Q: The target is thioredoxin, with this sequence: MKIEILGSGCSKCKELEKRAKEAISRKGLKIDVEHIYDNDKIIERNVFVTPALSIDGKVVVSGRVPSVDELLLLIK

The starting binder is a nanobody, numbered sequentially along its chain: QVQLVESGGGLVQAGDSLRLACAASGITDGIDVYGWFRQAPGKEREYIARINVGSGSAYYADSVKGRYTISRDNAKNTAYLQMNSLKPEDTANYYCAALEKYTSGGNPRYNLYWGQGTQVTVSS

Predicted starting complex, target first:
């Protein structure tokens, strides 16, 4: 399982990364979270509003920071 | 708009079993995931189980693994939590959650819904 945060490193992007790491920790998973800053790569994934989160290359959230509870359900 | 109603809570003795149900209504786009959380008095809400509606794949927290089983009945839009070998420390308000999945602008999107909770009390 591969989790990516897409965005320019703004406060919302950092909060999303923090919450994603918290959800991973609560599930007992050992998954690295990668942060993609490159605007060209972000647009190629059809992400037009950041922050976004992808799971195995599929964007599942964009334009908002989901709660830890929502992330616990999204990360399978 | 999705509404979730939990049922099946109650007072039981240690070692007993209970089955919780979570009935979903008002579904527009389809439920992707059902989840169960619980909150004991004075404690943070605990994520305990999840089922993917399509695959039937399930996750369980270590605190309940081997004792609880999550399932769903897609025809009834209902998730179940079978709780066996109940202990006093399982006493909590149990919440159902659901992720409704829809597509917007070519991307999957999710709405999170919560039930009101059902109380489970396990006496020794």
């Amino acid at each position: 399982m591969k989790i990516e945060i897409l965005g320019s490193g703004c406060s919302k992007c950092k909060e999303l990364e923090k919450r994603a790491k918290e959800a991973i920790s609560r599930k007992g998973l050992k998954i690295d979270v990668e942060h993609i800053y490159d605007n060209d790569k972000i647009i190629e994934r059809n992400v037009f509003v950041t922050p976004a989160l992808s799971i195995d290359g599929k964007v599942v959230v964009s334009g908002r920071v989901p709660s830890v509870d929502e992330l616990l359900l999204l990360i399978k | 708009q999705v509404q979730l109603v939990e049922s099946g809570g109650g007072l039981v003795q240690a070692g007993d079993s209970l089955r919780l149900a979570c009935a979903a209504s008002g579904i527009t786009d389809g439920i992707d995931v059902y989840g169960w959380f619980r909150q004991a008095p004075g404690k943070e809400r605990e994520y305990i189980a999840r089922i993917n509606v399509g695959s039937g794949s399930a996750y369980y927290a270590d605190s309940v693994k081997g004792r609880y089983t999550i399932s769903r009945d897609n025809a009834k839009n209902t998730a179940y939590l079978q709780m066996n070998s109940l202990k006093p420390e399982d006493t909590a308000n149990y919440y159902c959650a659901a992720l409704e999945k829809y597509t917007s602008g070519g991307n999957p999107r999710y709405n999170l819904y919560w039930g009101q909770g059902t109380q489970v009390t396990v006496s020794s």

A: Every structure and outcome here is computed rather than measured, with each effect reflecting how a predicted interface scores.

Q: The first trial is Y110→T in the nanobody's CDR3. The tyrosine rests on the target's V60 and L74, and its backbone hydrogen-bonds to R64. What happens?

A: The variant is predicted to bind worse, and it has no reliable placement on the target. Threonine may be too short and polar to cover those hydrophobic residues. The starting design remains the template, the best design so far, on which each mutation is made.

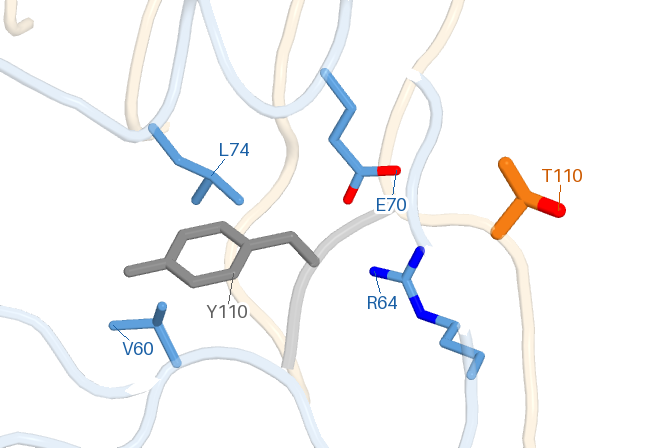
Y110→T laid onto the earlier pose near target V60, R64, E70 and L74, with the old side chain gray, the new one orange and target residues blue. Throughout, dashed lines are the polar contacts of just the one model drawn; the text counts only contacts that most of the models share.

Q: What about Y110→M, replacing the same tyrosine over the target's V60 and L74?

A: This also scores below the template, which stays as it is. Again the pose is uncertain, so there are no contacts to interpret. Methionine is nonpolar but flexible, which suggests that hydrophobic character alone is not enough here.

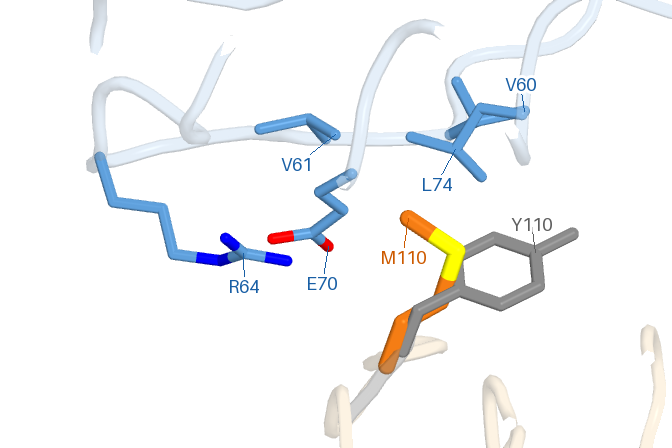
Y110→M laid onto the earlier pose, with target V60, V61, R64, E70 and L74.

Q: In CDR2, the binder's R50 lies against the target's L73 and K76, with its positive charge close to K27. How does R50→D fare?

A: The modelled interface improves, and this becomes the template. D50 forms salt bridges with both K27 and K76 while still touching L73. The binder's Y47 loses its hydrogen bond to K27 and its contact with L73, but trading repulsion for attraction beside two lysines probably outweighs that.

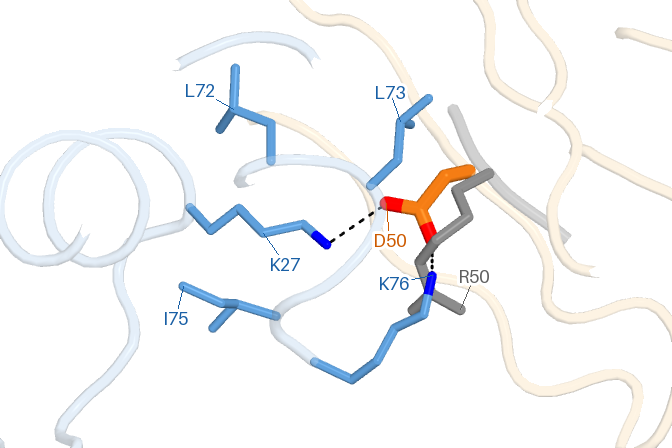
R50→D among target K27, L72, L73, I75 and K76.

Q: And D50→V, replacing the aspartate that pairs with the target's K27 and K76 and touches L73?

A: It is predicted to bind worse, so D50 stays. Valine keeps the L73 contact but cannot form either salt bridge. The binder's D32 now pairs with K76, and its V33 also reaches that lysine, apparently without making up the loss.

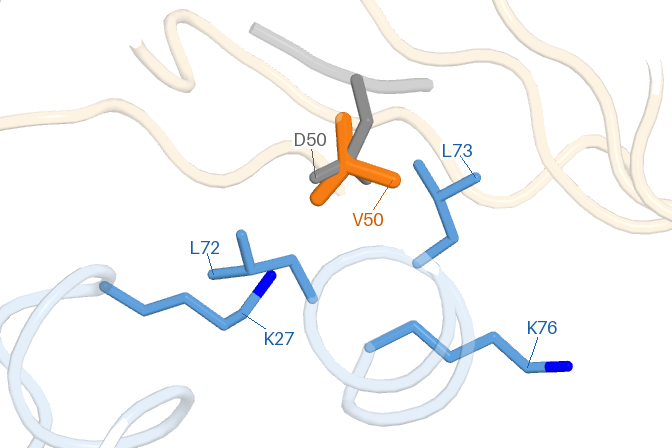
D50→V beside target K27, L72, L73 and K76.

Q: The binder's P108, in CDR3, sits on V59 and V60 in a target strand. What does P108→W do?

A: It scores about level with the template and is not kept. The tryptophan lies against the target's K58 instead of the two valines, so one contact may simply substitute for another.

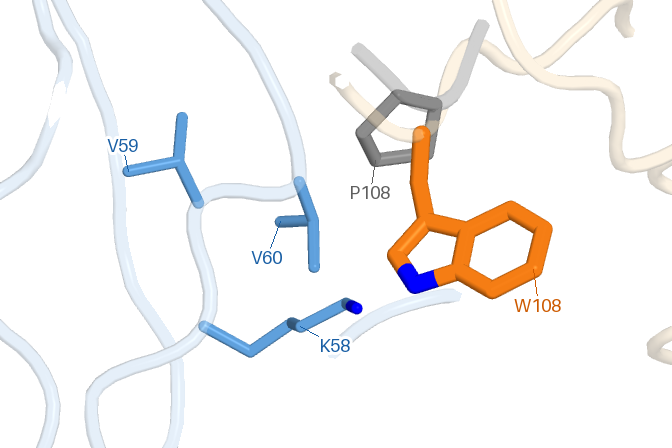
P108→W with target K58, V59 and V60.

Q: G35, in the binder's CDR1, only grazes the target's L73. What comes of G35→V?

A: The modelled interface deteriorates sharply, and the glycine is retained. No dependable pose emerges. A branched side chain may crowd L73 or disturb the nanobody's own packing, though there are no contacts to confirm either idea.

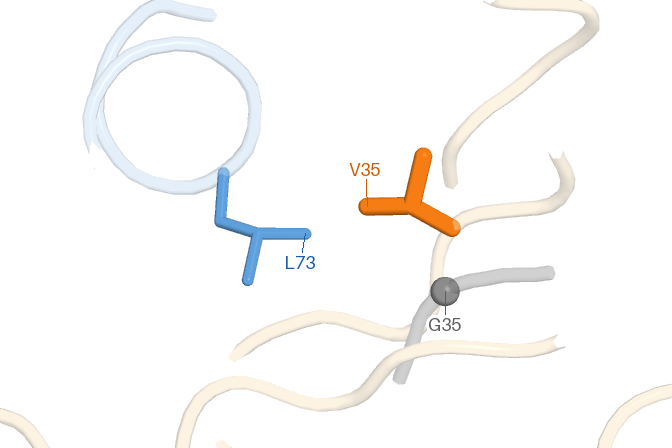
G35→V next to target L73.

Q: The binder's Y110 still lies on the target's V60 and L74. How does Y110→L compare?

A: It is predicted to bind far better and becomes the template, now R50→D/Y110→L. Leucine nestles against the target's V61, P66, E70 and L74, and its backbone hydrogen-bonds to R64. Nearby, the binder's P108 gains contact with V61 and a backbone-to-backbone hydrogen bond with S62. In CDR2, Y59 leaves the target's K76 and hydrogen-bonds to the K27 backbone.

Leucine's compact, forked shape probably fits this mostly nonpolar spot and lets CDR3 settle against the strand. Threonine and methionine did not achieve that, although they were tried with R50 still present.

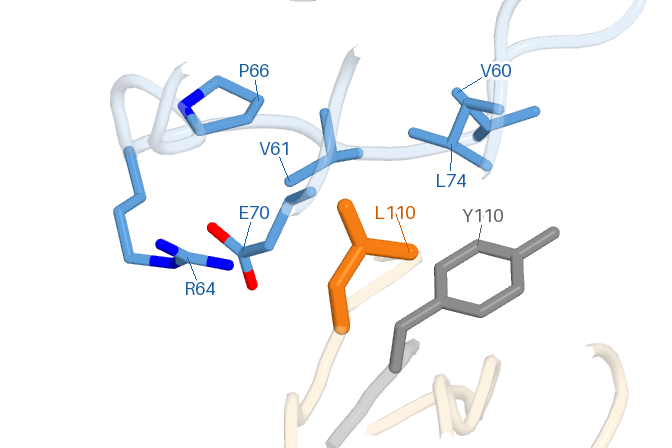
Y110→L among target V60, V61, R64, P66, E70 and L74.

Q: Next is D50→K, at the binder aspartate that bridges the target's K27 and K76 and touches L73. What is the prediction?

A: The variant scores far below the template and is dropped. Its position on the target is unresolved. The likely cause is that both salt bridges are removed and a positive charge is placed beside two others.

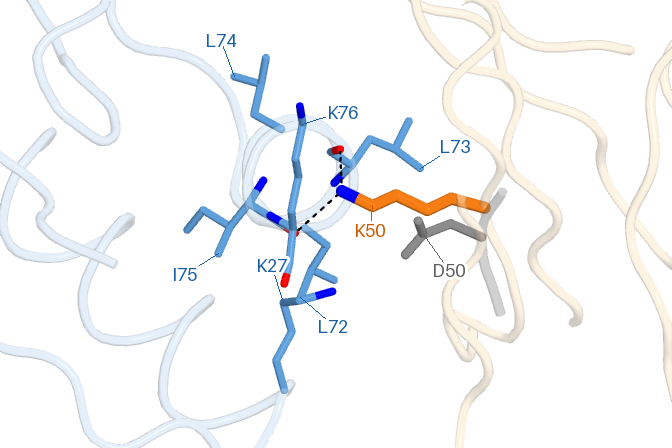
D50→K with target K27, L72, L73, L74, I75 and K76.

Q: The binder's P108 now covers the target's V59, V60 and V61 and shares a backbone hydrogen bond with S62. What about P108→T?

A: Predicted binding is much worse, so the proline stays. Threonine only brushes V59 and V60, and the S62 bond is gone. The binder's Y59 also shifts from the target's K27 and L29 to K76. Proline's ring may hold the loop against the strand. Tryptophan was tolerated here, but that was before the V61 and S62 contacts had formed.

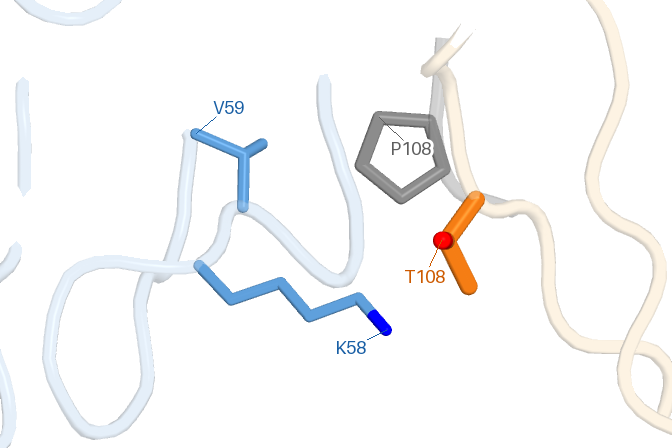
P108→T, with the old binder laid onto the new pose, near target K58 and V59.

Q: And L110→F? The binder's leucine touches the target's V61, P66, E70 and L74, with a backbone hydrogen bond to R64.

A: The modelled interface deteriorates greatly, and L110 is kept. Phenylalanine holds on to L74 alone and loses the R64 bond, while the binder's Y59 again moves to K76. Since tyrosine also ranks well below leucine, a broad, flat ring seems a poor fit for this spot.

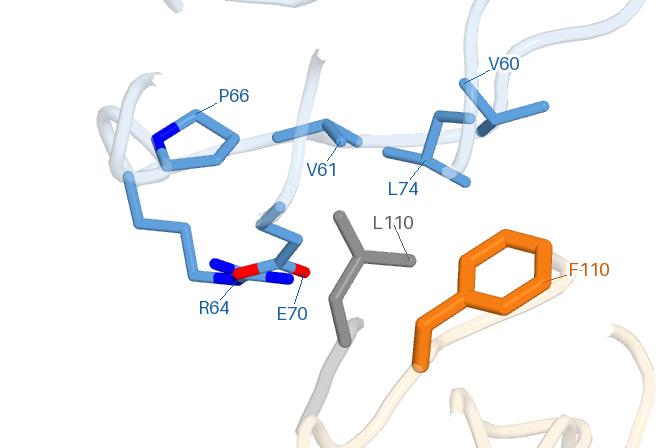
L110→F among target V60, V61, R64, P66, E70 and L74.

Q: N107, in the binder's CDR3, makes only faint contact with the target's S62. What does N107→G do?

A: The score is essentially unchanged, and the template keeps N107. Glycine makes no consistent contact with the target, so the asparagine side chain probably contributes little.

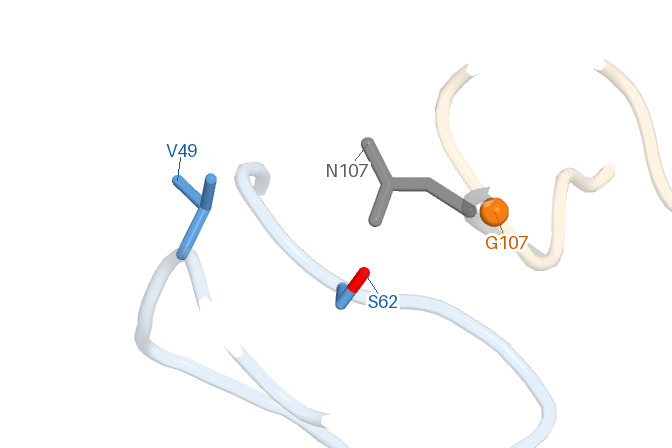
N107→G near target V49 and S62.

Q: Further along CDR3, the binder's L112 leans on D69 and E70 in a target helix. How does L112→Y fare?

A: It is predicted to bind far worse and is set aside. Tyrosine touches E70 and L73 and hydrogen-bonds to the E70 backbone, but it gives up D69. The binder's L99 loses E70, and its Y59 trades K27 for K76. The larger ring may upset the packing along the helix, at a cost that one new hydrogen bond does not repay.

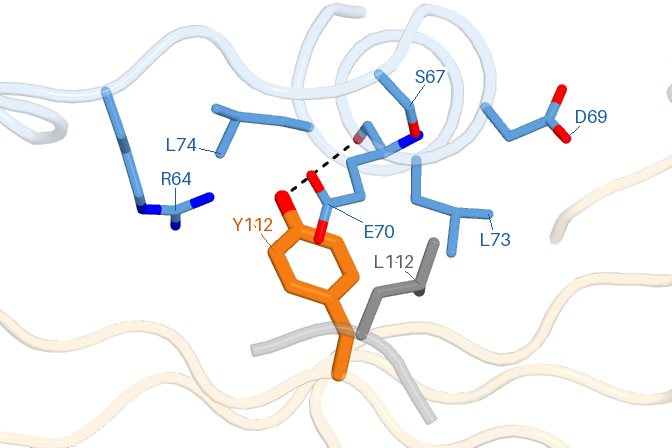
L112→Y with target R64, S67, D69, E70, L73 and L74.

Q: In CDR1, the binder's V33 rests on the target's L73. What follows from V33→I?

A: This scores above the template and replaces it, giving V33→I/R50→D/Y110→L. Isoleucine touches the same L73, and its extra carbon may fill the space more snugly, though the contacts alone do not explain the gain.

The binder's Y59 gains K76 and loses both L29 and its hydrogen bond to the K27 backbone. Similar shifts accompanied several lower-scoring variants, so they probably do not decide the outcome.

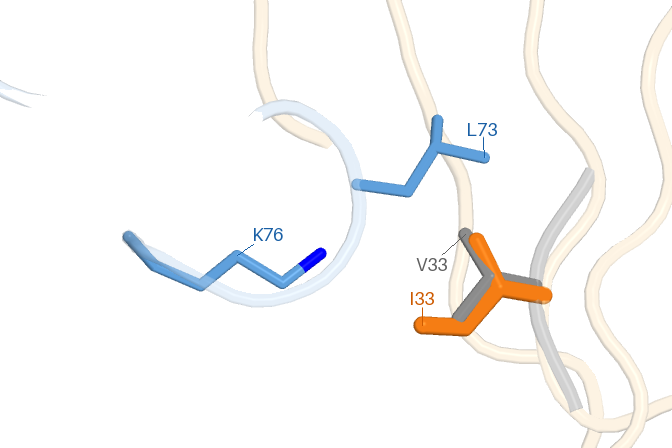
V33→I beside target L73 and K76.

Q: The binder's R109, in CDR3, skims the target's V60 and S62. What about R109→Q?

A: The modelled interface holds about steady, and R109 remains. Glutamine adds a hydrogen bond to the S62 backbone, while the binder's P108 loses its packing against S62 and L110 loses P66. The gain and the losses may cancel.

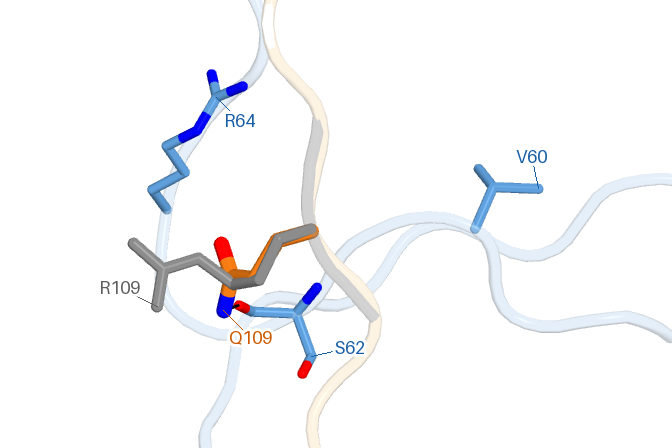
R109→Q with target V60, S62 and R64.

Q: In CDR2, the binder's Y59 now lies against the target's K76. How does Y59→N compare?

A: It is predicted to bind about as well, and the template is unchanged. Asparagine also touches K76, which suggests that this contact does not need an aromatic ring.

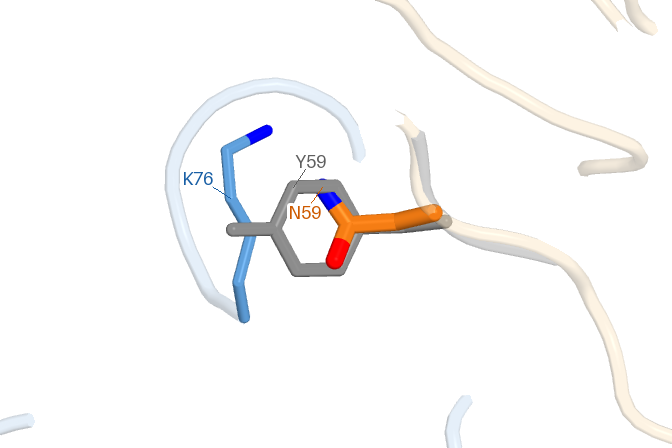
Y59→N next to target K76.

Q: And D50→Y, at the binder aspartate that forms salt bridges with the target's K27 and K76?

A: The variant scores far below the template and is not adopted. No trustworthy pose is found. Tyrosine lacks the negative charge, as valine does, and its bulk may add crowding. Of the residues tried here, only aspartate complements the two lysines, and it ranks highest.

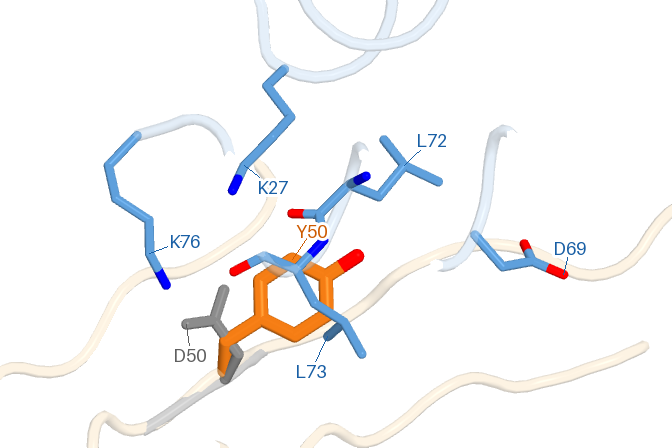
D50→Y laid onto the earlier pose, with target K27, D69, L72, L73 and K76.

Q: Which design is best overall?

A: It is V33→I/R50→D/Y110→L, which has a confidently modelled interface and is predicted to bind far better than the starting nanobody.

Its sequence is: QVQLVESGGGLVQAGDSLRLACAASGITDGIDIYGWFRQAPGKEREYIADINVGSGSAYYADSVKGRYTISRDNAKNTAYLQMNSLKPEDTANYYCAALEKYTSGGNPRLNLYWGQGTQVTVSS

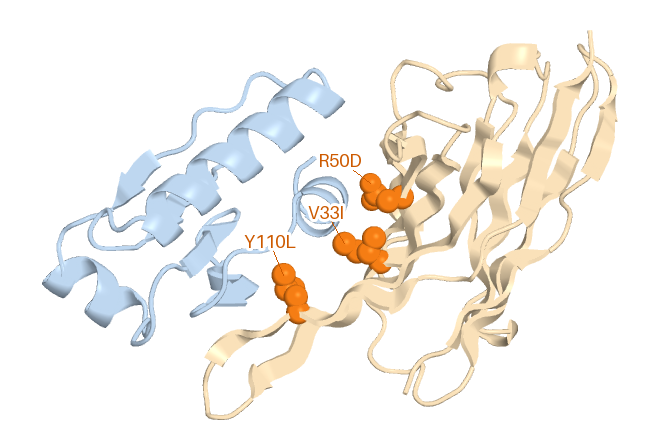
The whole final complex, with the target pale blue, the binder pale orange and the side chains that differ from the start as orange spheres.

Q: What does this target want from a binder?

A: The predictions favor nonpolar side chains of the right size over the target's hydrophobic surface, with complementary charges around it. The binder's I33, F37 and L99 gather on the target's L73, L112 and W114 lie against D69, and Y47 covers K27 and L72. In CDR3, leucine is preferred at 110, against the target's V61, P66 and E70. Alongside it, proline suits 108, on the strand from V59 to S62. Both make backbone hydrogen bonds to the target.

Among the charges, the clearest preference is for aspartate at binder position 50, between the target's K27 and K76. The framework's E44 and R45 also pair with the target's R26 and D69, though no trial tests their importance. Binder positions 59, 107 and 109 tolerate the single substitution tried at each.

The predictions disfavor a positive or uncharged residue at binder position 50, aromatic rings at 110 and tyrosine at 112. They also count against threonine or methionine at 110, threonine at 108 and valine in place of G35. Added bulk or an extra hydrogen bond is no guarantee of a better modelled interface, and matching shape and charge appears to matter more.